Mutating a nanobody against an HMA domain-containing protein

The target is an HMA domain-containing protein from Alphaproteobacteria, possibly a single domain of a longer chain. Its binding site spans helices, loops and strands, and mixes hydrophobic side chains with charged ones, mostly acidic.

Target sequence: METSTIRIAIRGLNEPWDASRIPAVLEEIGDALREEADISARLTADSMTIAIDVATDRLPDAATLLRDLGLI

Starting nanobody, 119 residues: EVKLVESGGGLVQPGGSLRLSCAASGFTSGVGVTGWYRQTPGKQRDLVADINVIGAANYGDSVKGRFTISRDNTKNTVYLQMNSLKPEDTAVYYCARKGYYDKELVTYWGQGTQVTVSS

Residues are numbered sequentially along each chain, not by an antibody scheme. All structures and binding outcomes are computed predictions, untested by experiment.

At the start, binder CDR1 lies against target E28, I29 and L69, CDR2 meets W17, R21, G70 and L71, and CDR3 covers E36, D38, L65, D68 and L69. Every mutation is made in the current lead, the best binder so far.

1. V33L/D102R. Binder V33 in CDR1 rests on target L69, and D102 in CDR3 grazes target E36. Carrying both mutations, the nanobody is predicted to bind more strongly than the start and becomes the current lead. L33 reaches target G70 as well as L69, though binder Y100 loses L69, and R102 still only grazes E36. Fuller packing or a better charge match could explain the gain.

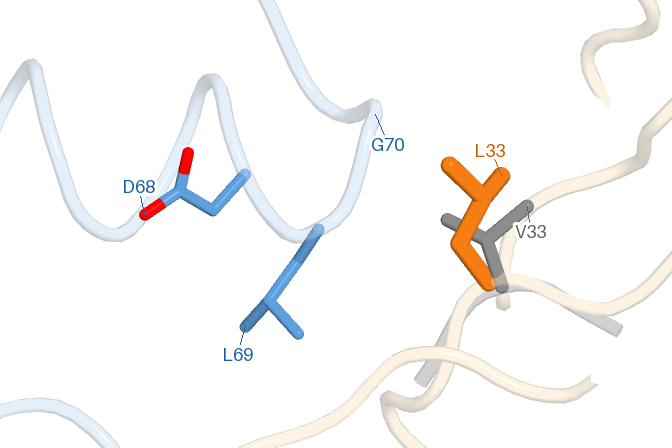
V33L beside target D68, L69 and G70, with the old side chain gray, the new one orange and target residues blue. Here and below, any dashes link polar atoms that lie close in one sampled model; only those that persist from model to model count as bonds in the text.

2. V53L. Binder V53 in CDR2 lightly touches target R21, V25 and L71. Predicted affinity is flat, and the current lead stays. L53 settles against target V25 and I29, and binder Y100 regains target L69, but binder V31 loses I29. The gains and the loss may cancel.

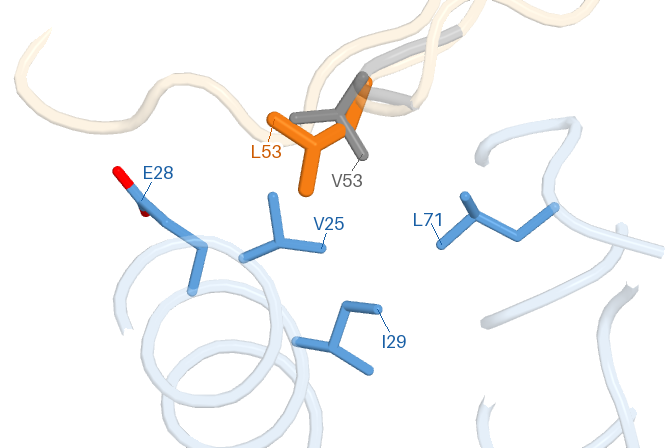
V53L with target V25, E28, I29 and L71.

3. V31L/L33F. Binder V31 sits against target E28, I29 and L69, and binder L33 against target L69 and G70. In predicted binding, the mutant is far inferior to the current lead and is dropped. Both new residues keep those partners, while binder N52 loses target L71. The added bulk may shift neighboring CDR2, though neither mutation can be blamed alone.

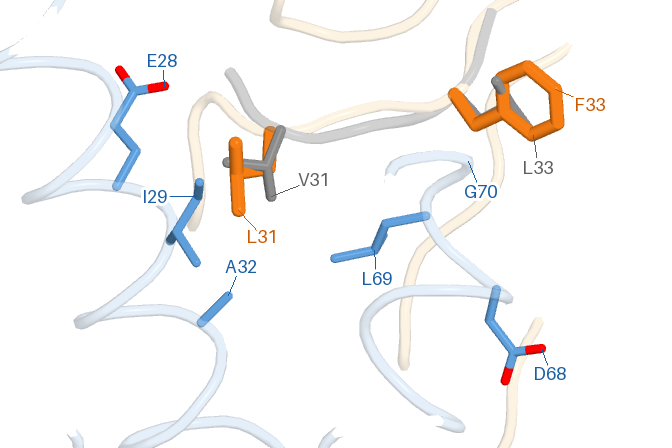
V31L/L33F with target E28, I29, L69 and G70.

4. V53E. Binder V53 makes only glancing contact with target R21, V25 and L71. Once glutamate is in place, the nanobody is expected to bind more loosely, so valine stays. E53 forms a backbone hydrogen bond to target R21 but lies near target E28, which loses its backbone hydrogen bond with binder G30. Repulsion between the two acids is the likely cost.

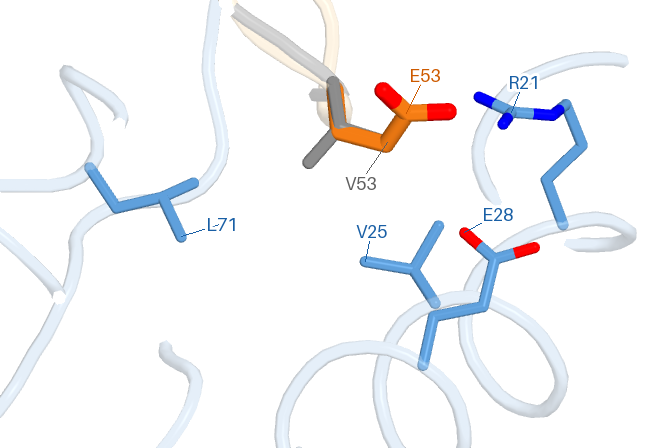
V53E with target R21, V25, E28 and L71.

5. V53A/L105I. Binder V53 skims target R21, V25 and L71, while L105 in CDR3 leans on target D68. With this pair, the nanobody is predicted to be a much weaker binder, and neither mutation is kept. A53 makes little contact, I105 retains D68, and binder Y100 trades packing on target D68 for L69. Isoleucine branches closer to the backbone and may nudge CDR3, but the smaller alanine could also contribute.

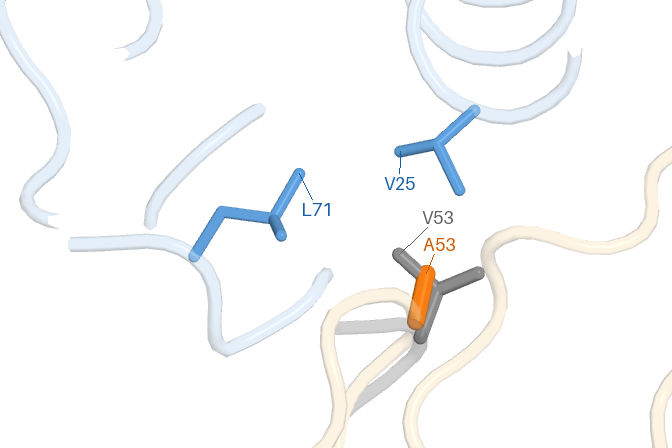
V53A with target V25 and L71.

6. Y101A. Binder Y101 in CDR3 only brushes target E36. Predicted affinity goes down, and the current lead stands. A101 has no stable target contact. So small a contact change hardly explains the result; the ring may help shape the loop.

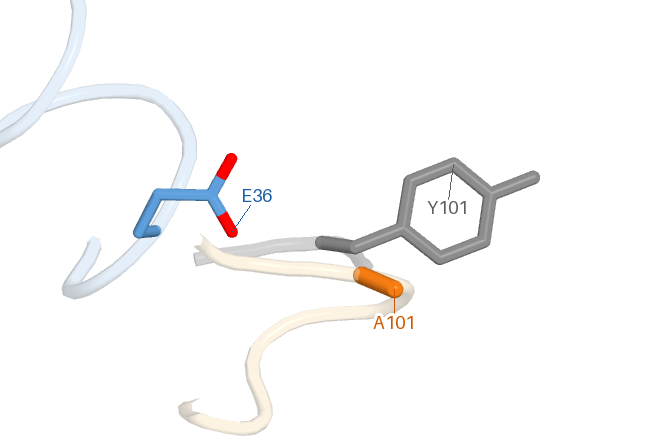
Y101A with target E36.

7. I54V/R102K. Binder I54 in CDR2 nestles against target W17 and L71, and binder R102 grazes target E36. For modelled binding, the mutant falls far below the current lead and is discarded. V54 keeps only L71, and K102 has no lasting contact. Binder L33 and Y100 lose packing on target L69 and D68 respectively, and binder K103 loses its backbone hydrogen bond to E36. Valine plausibly underfills a hydrophobic patch, although its effect is not isolated.

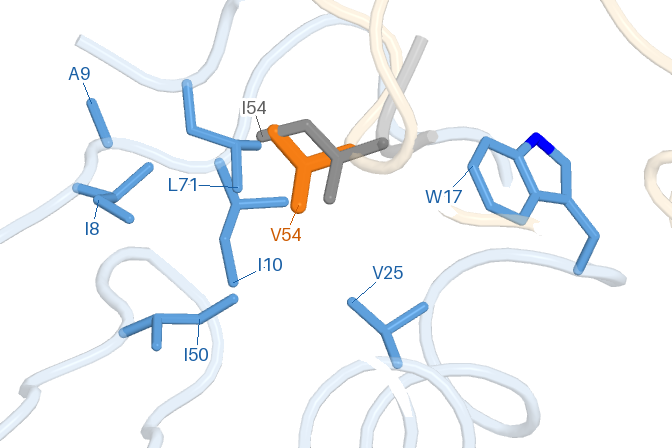
I54V with target I10, W17, I50 and L71.

8. A56K/Y100S. Binder A56 in CDR2 just reaches target L13. Binder Y100 lies across target E36, L65 and D68 and hydrogen-bonds to D68. Once both change, predicted binding loosens, and the current lead is retained. K56 skims target R11, G12 and L13, while S100 only hydrogen-bonds to E36. Binder K103 loses its hold on target E36 and D38, though binder E104 and L105 gain contacts. Removing the ring probably rearranges CDR3.

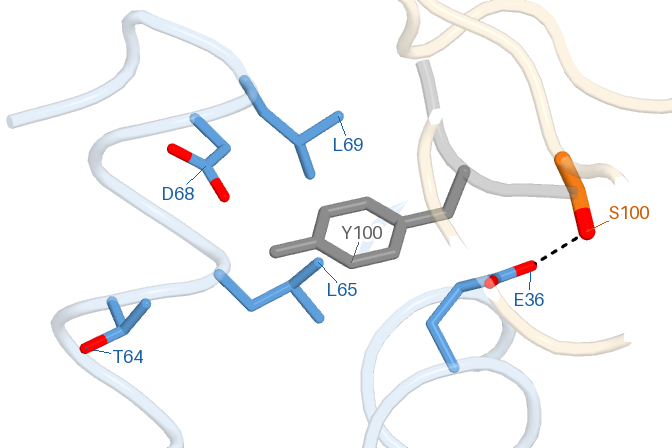
Y100S with target E36, L65, D68 and L69.

9. S29W/L105I. Binder S29 in CDR1 brushes target E28, and binder L105 rests on target D68. Carrying these mutations, the nanobody is computed to be a weaker binder and is set aside. W29 finds no steady partner, and I105 keeps D68. New contacts appear elsewhere, including a hydrogen bond from binder Y59 to target N14, but the lost bond between binder G30 and target E28 may outweigh them.

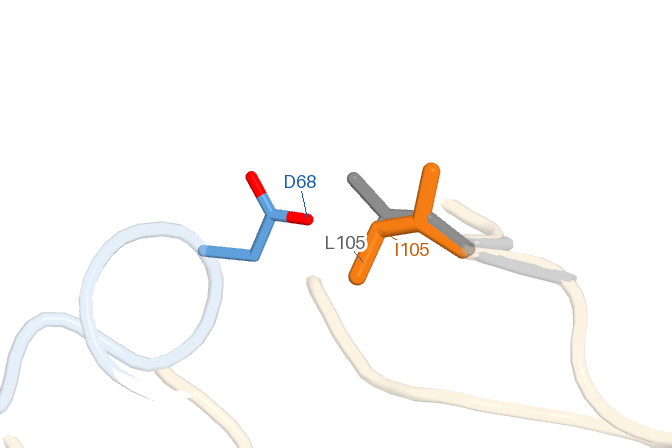
L105I with target D68.

10. S29Y/Y100N. Binder S29 lightly touches target E28, while binder Y100 covers target E36, L65 and D68. The affinity prediction is down, so neither mutation carries forward. Y29 makes no stable contact, N100 touches only E36, and the salt bridge from binder K103 to target D38 breaks. As in mutant 8, a small polar residue seems a poor substitute for the ring.

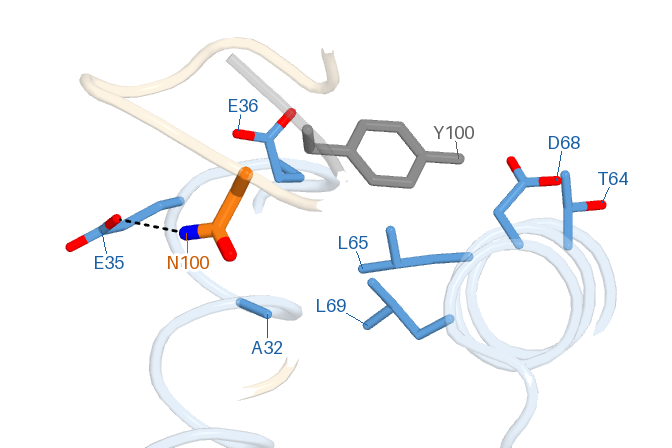
Y100N with target E36, L65, D68 and L69.

11. G32E/R102G. Binder G32 and R102 graze target L69 and E36 respectively. In terms of predicted binding, the mutant is inferior to the current lead, which stays. Both faint contacts persist, but binder G30 loses its bond to target E28, and binder K103 its salt bridge to target D38. Removing one glycine and adding another may alter both loops, and the more negative charge may suit this acidic surface poorly.

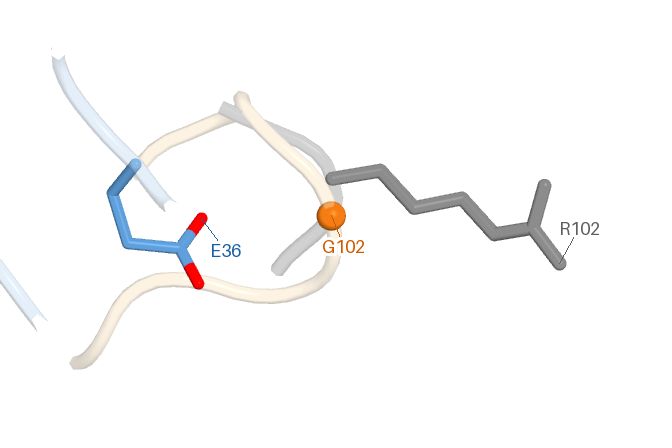
R102G with target E36.

12. G32H/L105S. Binder G32 skims target L69, and binder L105 lies against target D68. With both replaced, the nanobody is expected to bind far more loosely and is dropped. H32 and S105 scarcely touch those partners. Binder G30 again loses its bond to target E28, and binder K103 loses its packing on target E36 and its bridge to D38. The repeated G30 loss suggests that CDR1 needs glycine's backbone freedom at 32.

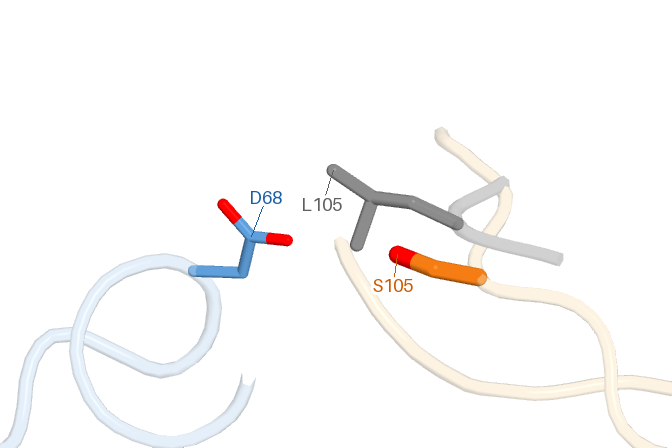
L105S with target D68.

13. L33S/A56M. Binder L33 contacts target L69 and G70, while binder A56 just reaches target L13. Carrying this pair, the nanobody is predicted to be a stronger binder and becomes the current lead. S33 only grazes L69, but M56 lies against target I10 and L13. Binder I54 also gains I10, binder V31 gains target A32, and binder V53 forms a backbone hydrogen bond to target R21. The long, flexible methionine probably reaches hydrophobic surface that alanine cannot.

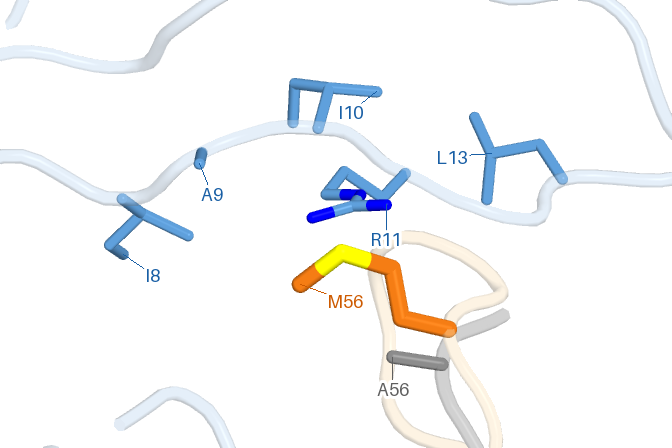
A56M with target I10, R11 and L13.

14. S33L. Binder S33 has only a faint contact with target L69. Predicted affinity goes up, making this mutant the current lead. L33 recovers its packing on target L69 and G70, though binder V31 loses target E28. This isolates leucine's advantage over serine, likely from better surface coverage, and shows that A56M drives the preceding gain.

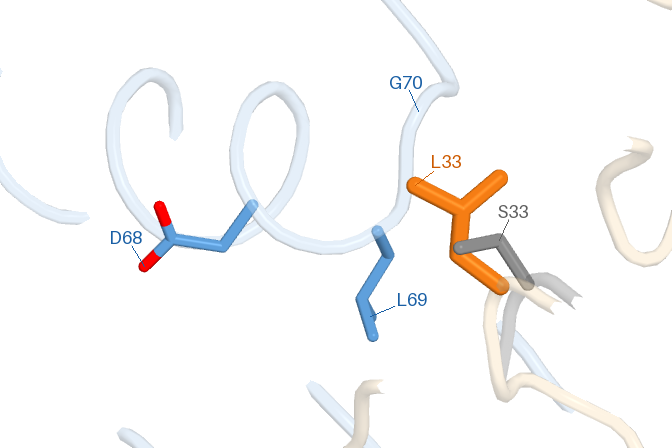
S33L with target D68, L69 and G70.

15. N52D/N58D. In binder CDR2, N52 hydrogen-bonds to the target G70 backbone and sits against G70 and L71, while N58 hydrogen-bonds to target R11. In modelled binding, the mutant is far inferior to the current lead and is discarded. D52 keeps only L71, and D58 has no steady contact. Aspartate lacks asparagine's side-chain hydrogen-bond donor, which may explain the lost bonds.

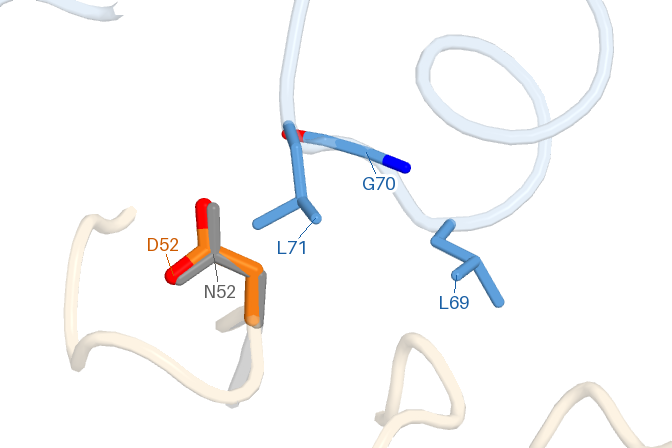
N52D with target L69, G70 and L71.

16. A57K. Binder A57 makes a backbone hydrogen bond to target R11. Once lysine is introduced, predicted binding is much looser, so alanine stays. K57 lies against target N14 and loses the R11 bond. Binder V53 and I54 lose target I29 and I10 respectively, suggesting that the long side chain displaces CDR2.

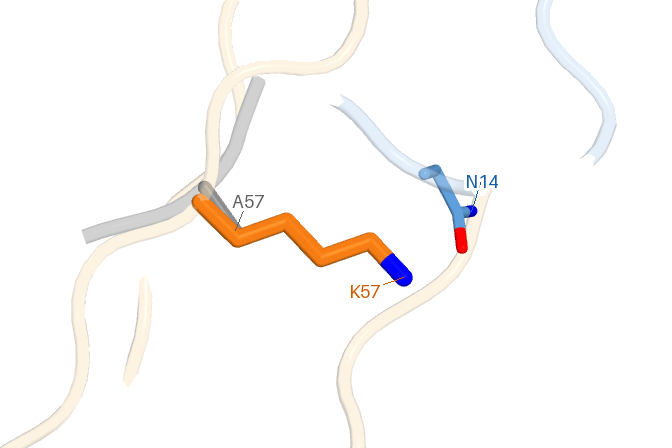
A57K with target N14.

17. Y101P. Binder Y101 lightly touches target E36. Carrying proline, the nanobody is predicted to be a weaker binder, and the current lead holds. P101 has no stable contact, binder Y100 loses target L69, and binder K103 loses its backbone hydrogen bond to E36. Together with Y101A, this suggests that the tyrosine supports the shape of CDR3.

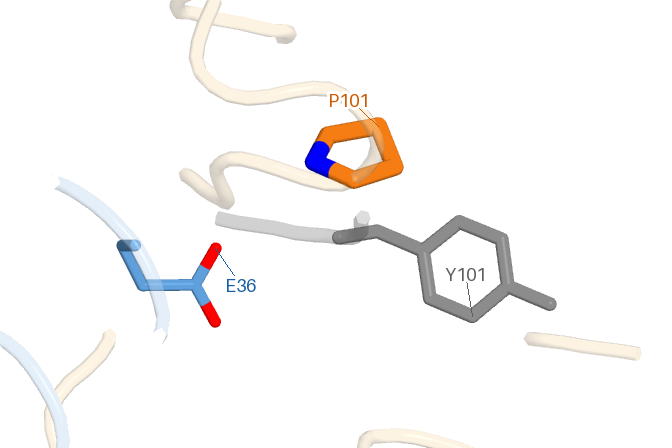
Y101P with target E36.

The best design is mutant 14, which carries V33L/A56M/D102R relative to the start. It is predicted to bind far better than the starting nanobody, with a confidently modelled interface.

Final sequence: EVKLVESGGGLVQPGGSLRLSCAASGFTSGVGLTGWYRQTPGKQRDLVADINVIGMANYGDSVKGRFTISRDNTKNTVYLQMNSLKPEDTAVYYCARKGYYRKELVTYWGQGTQVTVSS

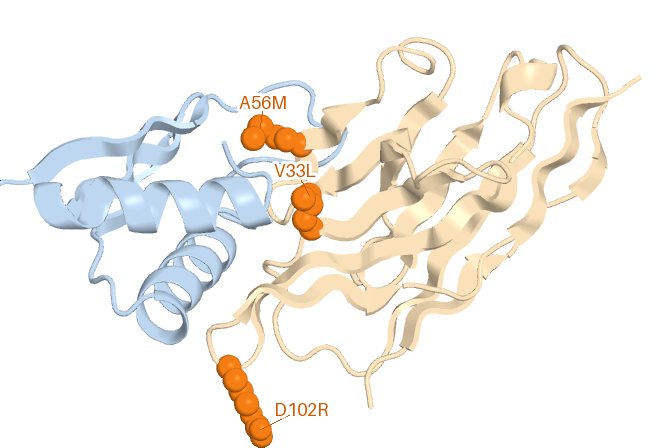
The final complex, with the target pale blue, the binder pale orange and the V33L/A56M/D102R side chains as orange spheres.

Against this target, the predictions favor hydrophobic side chains of well-matched size: binder V31 on target I29, A32 and L69, binder L33 on L69 and G70, binder I54 among I10, L13, W17, I50 and L71, and binder M56 on I10, R11 and L13. Support is clearest for L33 and M56. Binder N52, a small A57 and N58 add hydrogen bonds to target G70 and R11.

In CDR3, the predictions favor an aromatic Y100 across target E36, L65, D68 and L69, tyrosine at 101, a positive K103 facing target D38, and L105 against target D68. Binder R102 is retained, but its own contribution is unresolved.

The predictions disfavor glutamate at binder 53, lysine at 57, and alanine or proline at 101. Paired mutations also argue, less directly, against aspartates at 52 and 58, extra bulk at 29, 31 or 32, phenylalanine at 33, smaller residues at 54 or 100, and replacing L105.